The target is mannose-1-phosphate guanylyltransferase from Mucilaginibacter sp. SP1R1.

Target sequence: MEKADNVYVLPSAFGWSDLGTWASIYELADKDYVGNAVIPSEKVIMYDSSNCMVNVPGEKLVILQGLHDFIVVESNNTLLICPRDQEQNVKQVVADVKSKFGTKYI

Starting minibinder: MITLEEMKEVLSQSSSLDDRFKARFILQILPRKLRRAKEEIEKEEKKKKSKSKKSKSSIKLTAYFRFGGKDYALTAD

In silico complex, binder last:
């Protein structure tokens, strides 16, 4: 750890971690007692669900029942729901969306 | 050197929807983690009585991370 007049660097938590993978983001996130990382949580209701990554900050109430090990994420007018063990396919899914719809939803 | 607002701009400018999904998640996580780490360091410095009866003002904590093939620095003060 490098010090200079109350200046600290966190070598273990950030910086050298590649946050470009869903797995690394999940490791960093706070999780509830069943392993769901739900951020923000105010408009999300989870039933019988575990080990999910949920980021749906829009105006809609989102209700998830019976999901295990899923990614549920929203950006603009696009909602992606994908198994966590298929995260490597997300880039291809995005490319397919661009090919089919142009840039409207990306 | 990068403030929280600058980090939002850098991450929100990602051209890939996949990266934007990830960036939105990261922006909800990193500032909270950095604030907690700063509080822990401040707590540990108060326990070091022999080092200082003098309170230092604020602690600047910097975290480095990689995203989209680029290196970033986030500082909390």
């Amino acid at each position: 750890m490098e010090k200079a007049d109350n200046v600290y660097v966190l070598p273990s938590a950030f910086g050298w971690s590649d946050l470009g993978t869903w797995a690394s983001i999940y490791e960093l996130a706070d999780k509830d007692y069943v392993g769901n990382a739900v951020i923000p949580s105010e408009k999300v209701i989870m039933y019988d669900s575990s080990n999910c990554m949920v980021n749906v900050p829009g105006e809609k109430l989102v209700i998830l029942q019976g999901l295990h090990d899923f990614i549920v994420v929203e950006s603009n007018n696009t909602l992606l729901i994908c198994p966590r063990d298929q995260e490597q396919n997300v880039k291809q899914v995005v490319a397919d969306v661009k090919s089919k719809f142009g840039t409207k939803y990306i | 050197m990068i403030t929280l607002e600058e980090m939002k701009e850098v991450l929100s400018q990602s051209s890939s929807l996949d990266d934007r999904f990830k960036a939105r998640f990261i922006l909800q996580i990193l500032p909270r983690k950095l604030r907690r780490a700063k509080e822990e360091i401040e707590k540990e410095e108060k326990k070091k009585k022999s080092k200082s009866k003098k309170s230092k003002s604020s602690i600047k904590l910097t975290a480095y991370f990689r995203f989209g093939g680029k290196d970033y620095a986030l500082t909390a003060d």

All structures and outcomes here are computed predictions, with nothing measured in a laboratory.

## Trial 1

The starting sequence, the first working design, receives L17->F + A63->D + Y64->H + F65->D. Helix residue L17 touches target T78, V94 and I106. On the binder's strand, Y64 meets target V9, F65 meets target L19, and A63 has no steady partner.

The result is a large predicted loss, with no reliable complex, and the mutations are dropped. Two new carboxylates along a largely nonpolar contact may be costly.

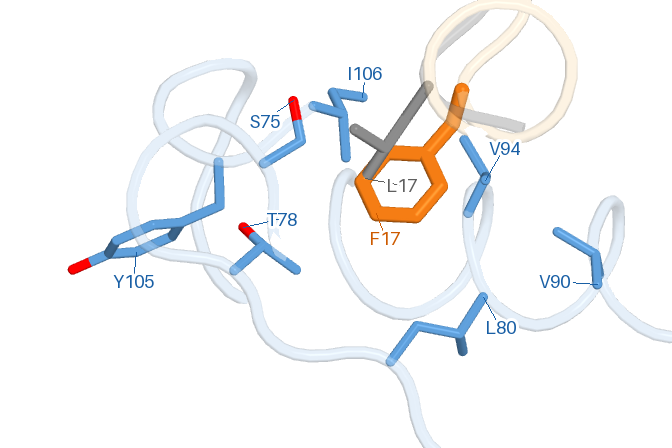
L17->F near target T78, V94 and I106, with the old side chain gray, the new one orange and target residues blue. In every panel, a dashed line is a polar contact in that particular model; the discussion ignores those that don't recur across predictions.

## Trial 2

In Q28->L + K33->Q + K56->V + I59->M, binder K33 starts with a salt bridge to target D30. Q28 touches target I39, I59 touches target N6 and Y8, and K56 has no lasting contact.

The variant is predicted to bind more weakly and is set aside. Q33 reaches target F14 but offers D30 only a hydrogen bond, M59 loses target N6, and binder R24 leaves target S75. The missing charge pair may contribute.

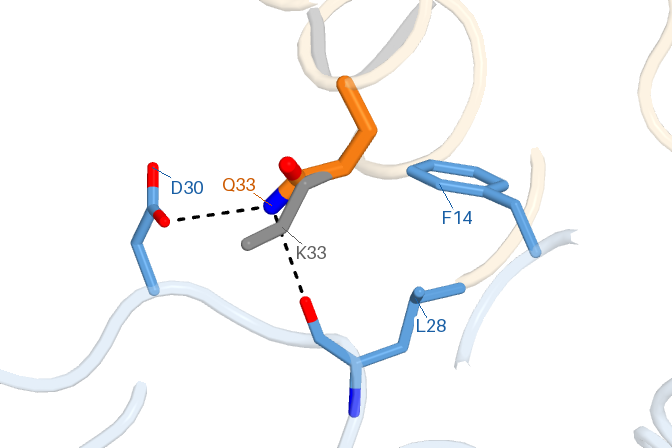
K33->Q with target F14, L28 and D30.

## Trial 3

L17->N + K56->H + A63->I changes the leucine beside target T78, V94 and I106, plus two binder residues without steady partners.

Predicted binding is about the same, so the working design stays. N17 retains target V94 and I106, while I63 gains target L10. Position 17 apparently tolerates a polar residue of similar size.

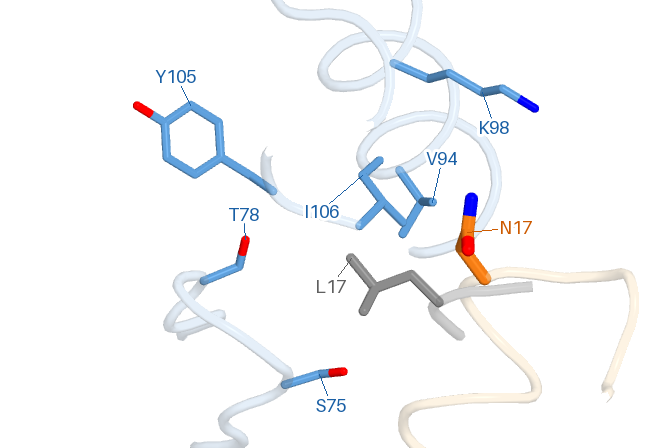
L17->N with target T78, V94 and I106.

## Trial 4

Next is I29->K + K33->I + I59->S + R66->N. Binder I29 rests against target L28, A29 and I39, and K33 pairs with target D30. I59 touches target N6 and Y8, while R66 makes backbone hydrogen bonds to target S17 and L19.

The calculation strongly disfavors the set, which yields no credible pose and is discarded. Putting charge into a nonpolar patch while removing a salt bridge is a plausible cause.

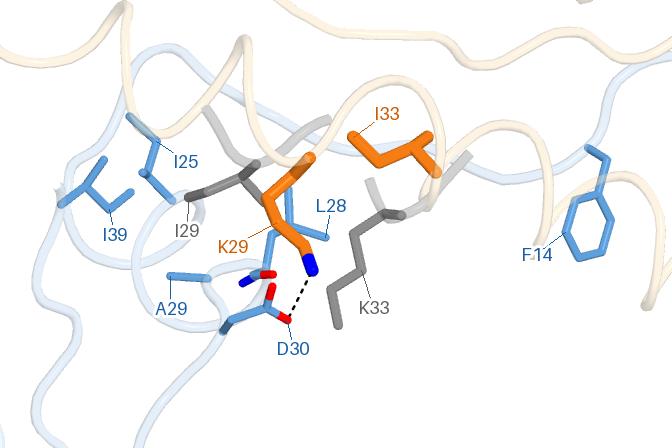
I29->K + K33->I near target L28, A29, D30 and I39.

## Trial 5

R36->K + K48->E + A63->V + Y64->F alters the binder's R36 salt bridge to target D30, a lysine near target K3, the free alanine, and the ring against target V9.

The prediction is essentially unchanged, and nothing is adopted. K36 and F64 keep the old contacts, the like-charge pairing disappears, and V63 touches target L10 and W16. As in trial 3, added nonpolar contact at 63 brings no evident benefit.

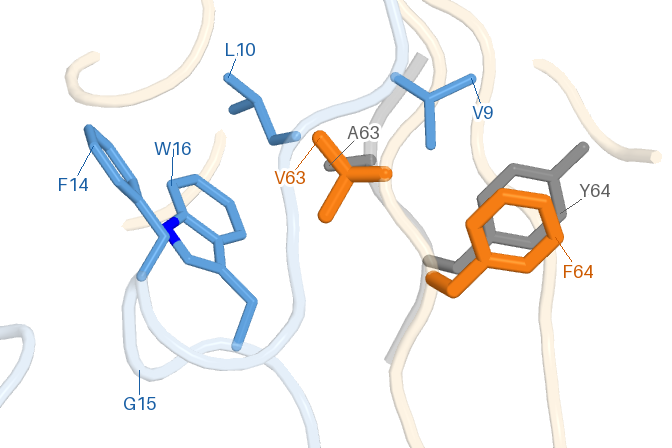
Y64->F + A63->V with target V9, L10 and W16.

## Trial 6

A63->Q + Y64->P + G68->K changes the strand and its adjoining loop. Of these binder residues, only Y64 has a steady partner, target V9.

This variant is predicted to bind more tightly and becomes the working design. Q63 touches target L10 and hydrogen-bonds to the backbone of target P11, while P64 keeps V9. The backbones of binder K68 and G69 bond to target D18. These additions may outweigh a lost backbone bond to target S17 and K68's proximity to target K91.

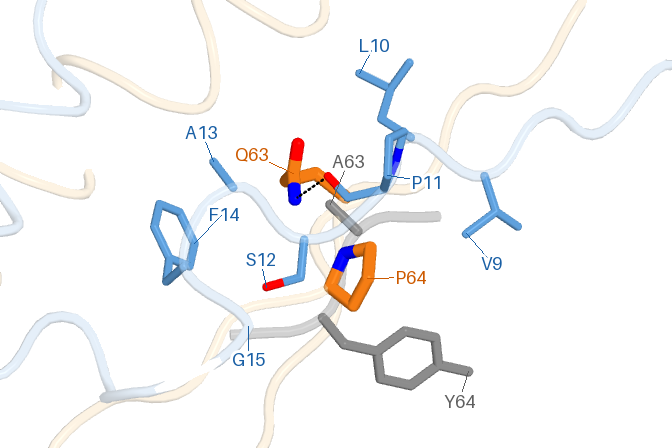
Y64->P + A63->Q with target V9, L10 and P11.

## Trial 7

F21->M + K22->Q + R24->L + I26->V reworks the binder's helix. F21 lies among target W22, V73, E74, S75 and L80. K22 and R24 hydrogen-bond to target G20 and S75 respectively, and I26 touches target L19 and I25.

The set gives a predicted gain and is carried forward. M21 trades target W22 for T78, Q22 and L24 give up the hydrogen bonds, and V26 keeps both partners. Binder D18 and D19 now form salt bridges with target K91. Flexible methionine may let the helix settle better, though no mutation is isolated.

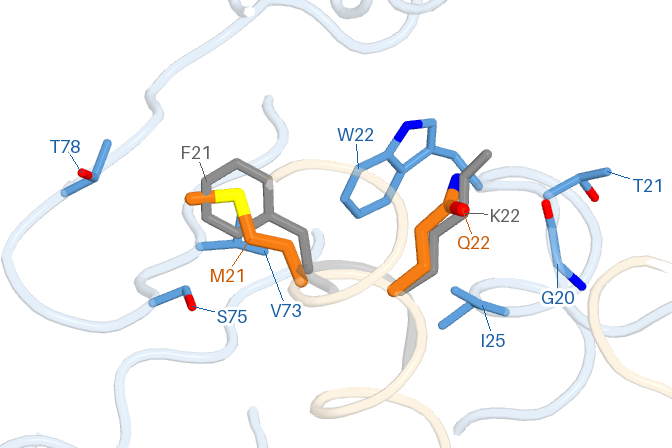
F21->M + K22->Q with target G20, W22, V73 and T78.

## Trial 8

In M21->N + T62->V + R66->Y, binder M21 begins in the pocket around target V73, T78 and L80. T62 pairs its backbone with target Y8 and L10, and R66 with target L19.

A large predicted loss rules the variant out. N21 touches only target W22, V62 loses its bond to target L10, and Y66 merely grazes target W16 and L19. Both the helix and the strand seem to lose their hold.

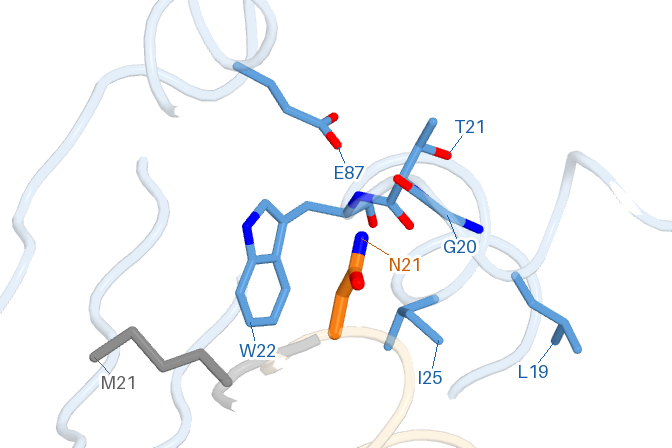
M21->N near target G20, T21 and W22, with the old binder overlaid on the new pose.

## Trial 9

M21->Y + R36->K + L61->A + F67->Y changes the pocket methionine and the arginine paired with target D30. Binder L61 covers target Y8 and L10, and F67 covers target L19 and G20.

Binding is predicted to be much weaker, with no dependable pose, and the set is dropped. K36 was tolerated earlier, so suspicion falls on the added hydroxyl groups and the shortened side chain at 61.

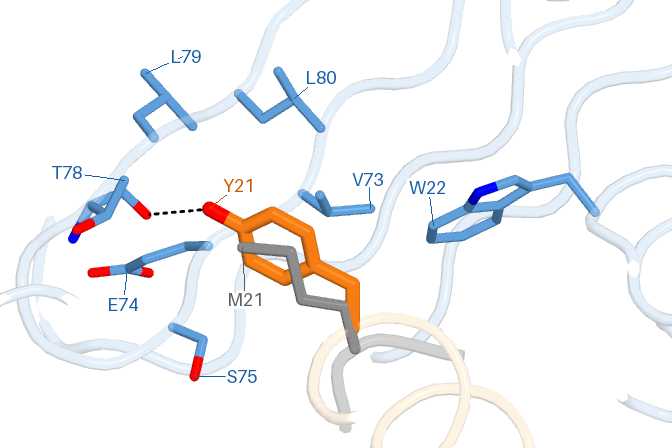
M21->Y near target V73, S75, T78 and L80.

## Trial 10

With D18->E + Q28->D + L61->V, the affected contacts are binder D18 to target V90, K91 and V94, Q28 to target I39 and P40, and L61 to target Y8 and L10.

The calculation shows no clear preference, and the working design stands. Both salt bridges to target K91 vanish, but E18 hydrogen-bonds to target W22 and binder R20 to target N76, perhaps compensating. D28 keeps only I39, and V61 only L10.

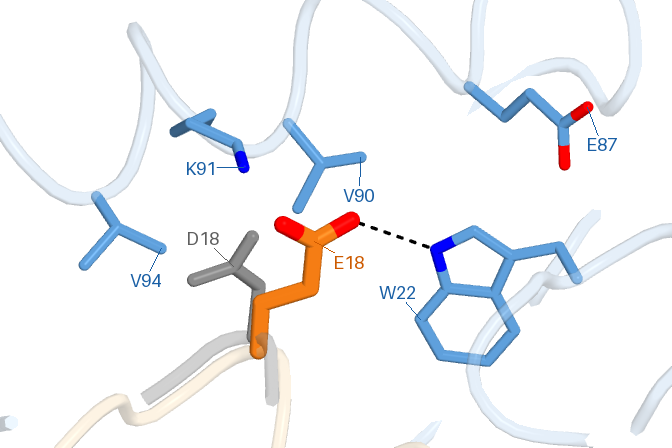
D18->E with target W22, V90 and K91.

## Trial 11

V26->G + E45->D + S57->E involves binder V26, against target L19 and I25, E45, hydrogen-bonded to target Y8, and S57, which brushes target N6.

The variant is heavily disfavored by the calculation, lacks a trustworthy pose and is not kept. Glycine removes a nonpolar contact and may loosen the helix, while the shorter aspartate may not reach Y8.

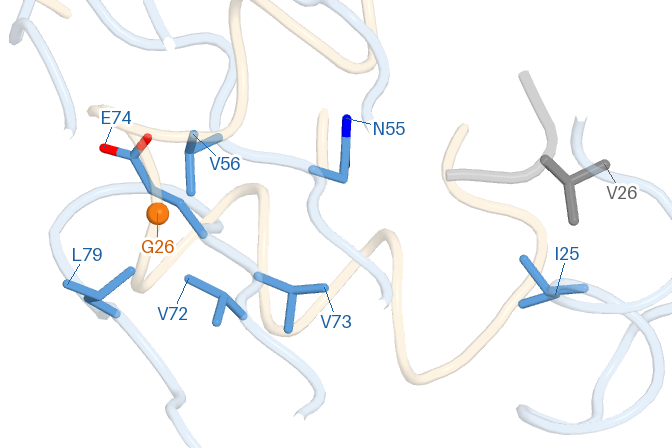
V26->G near target I25, N55 and V73, with the variant overlaid on the earlier pose.

## Trial 12

Q28->E + L30->E + I59->E replaces binder residues touching target I39 and P40, target L19 and L28, and target Y8, respectively.

The predicted loss is large, no convincing complex forms, and the set is rejected. Since position 28 accepted an acid in trial 10, charge at the nonpolar contacts of 30 and 59 seems the likelier problem.

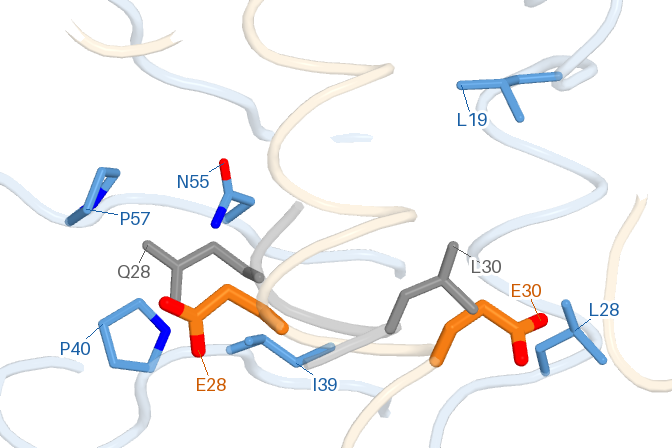
Q28->E + L30->E near target L19, L28, I39 and P40.

## Trial 13

In D18->E + D19->G + I59->V + Q63->E, both binder aspartates start paired with target K91. I59 touches target Y8, and Q63 bonds to the backbone of target P11.

This set is predicted to bind far more weakly, without a reliable pose, and is discarded. E18 was tolerated before. Glycine may destabilize the helix, and glutamate cannot donate a hydrogen bond as glutamine can.

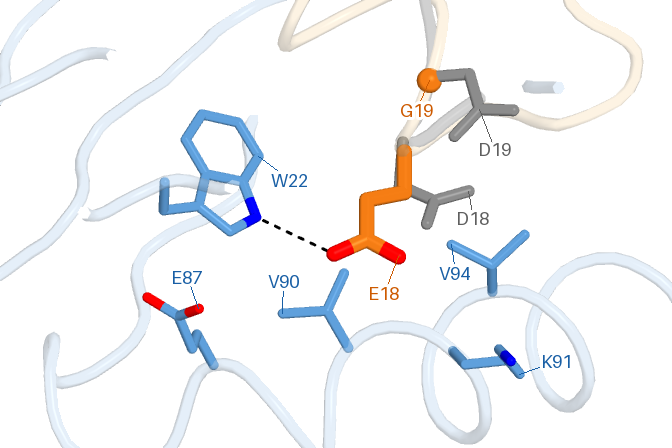
D18->E + D19->G near target W22, V90 and K91.

## Trial 14

V26->E + L61->K + P64->F + F65->W changes binder residues resting on the target: V26 on L19 and I25, L61 on Y8 and L10, P64 on V9 and S12, and F65 on L19.

The calculation strongly disfavors the variant, leaving its pose uncertain, and it is dropped. Phenylalanine at 64 was tolerated in an earlier background, so the two charges on nonpolar surfaces are stronger suspects.

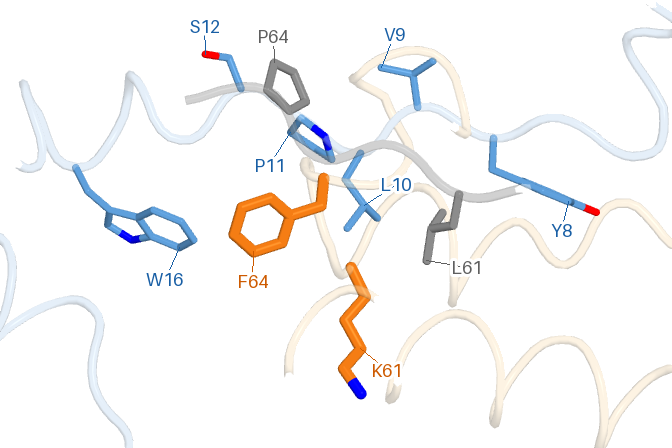
P64->F + L61->K near target Y8, V9 and L10, with the variant overlaid on the earlier pose.

## Trial 15

M21->I + F25->M + K60->P alters the pocket methionine and binder F25, which spans target I25, I39, M53, V54, N55 and V73. K60 makes backbone bonds to target N6 and Y8.

A predicted loss leaves the working design in place. I21 misses target T78 and L80, and M25 keeps only target I25, M53 and N55. P60, lacking a backbone NH, loses the strand pairing. Each could contribute.

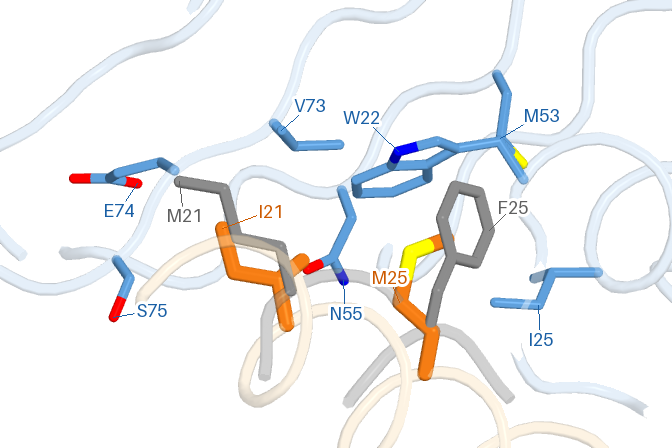
F25->M + M21->I with target W22, I25, M53 and V73.

## Trial 16

In D18->S + Q22->E + T62->D + G69->L, binder D18 pairs with target K91, and Q22 touches target W22 and I25. The backbone of T62 bonds to target Y8 and L10, and that of G69 to target D18.

The outcome is a large predicted loss with no credible pose, and the set is not kept. Aspartate suits strands poorly, and leucine may not allow the loop shape that glycine does.

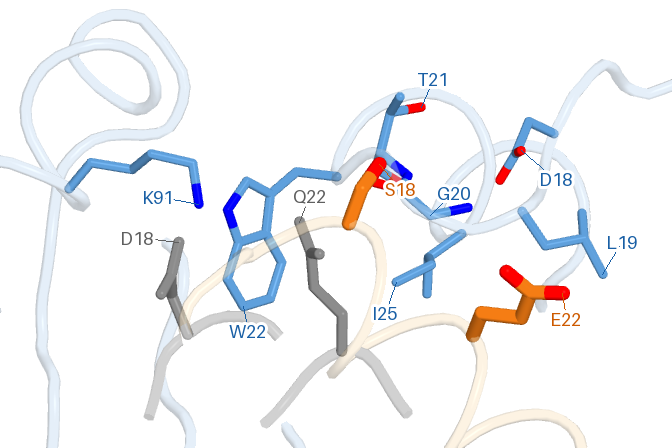
D18->S + Q22->E near target W22, I25 and K91, with the variant overlaid on the earlier pose.

## What the target wants

The best design combines the mutations of trials 6 and 7. It has a confidently modelled interface and is predicted to bind much more tightly than the start.

Final sequence: MITLEEMKEVLSQSSSLDDRMQALFVLQILPRKLRRAKEEIEKEEKKKKSKSKKSKSSIKLTQPFRFKGKDYALTAD

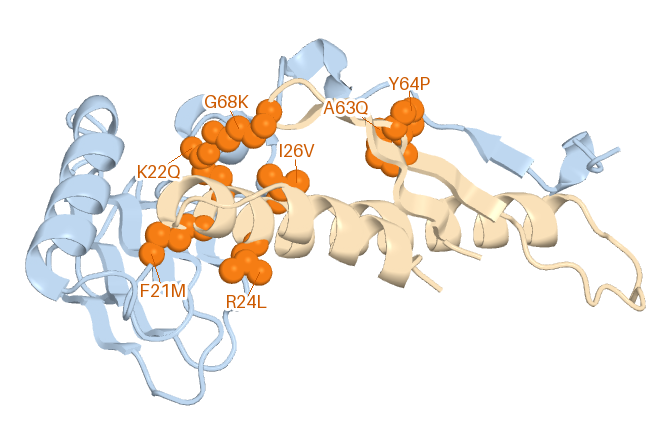
The final complex, target pale blue and binder pale orange, with changed side chains as orange spheres.

Because mutations always come in groups, preferences at single positions are inferences. On the binder's helix, the predictions favor methionine at 21 against target V73, T78 and L80, a broad ring at 25, and nonpolar residues at 26, 29 and 30 against target L19, I25 and L28. Binder K33 and a basic residue at 36 complement target D30. Acids at 18 and 19 suit target K91, although those bridges appear replaceable.

Along the strand, the predictions favor backbone pairing from binder 60 and 62 to target N6, Y8 and L10, an aliphatic residue at 61, Q63 beside P64, and phenylalanines at 65 and 67 over target L19. The following loop bonds to target D18. The calculation disfavors sets that put charge on the nonpolar contacts, glycine in the helix, or proline where the strand needs its backbone NH.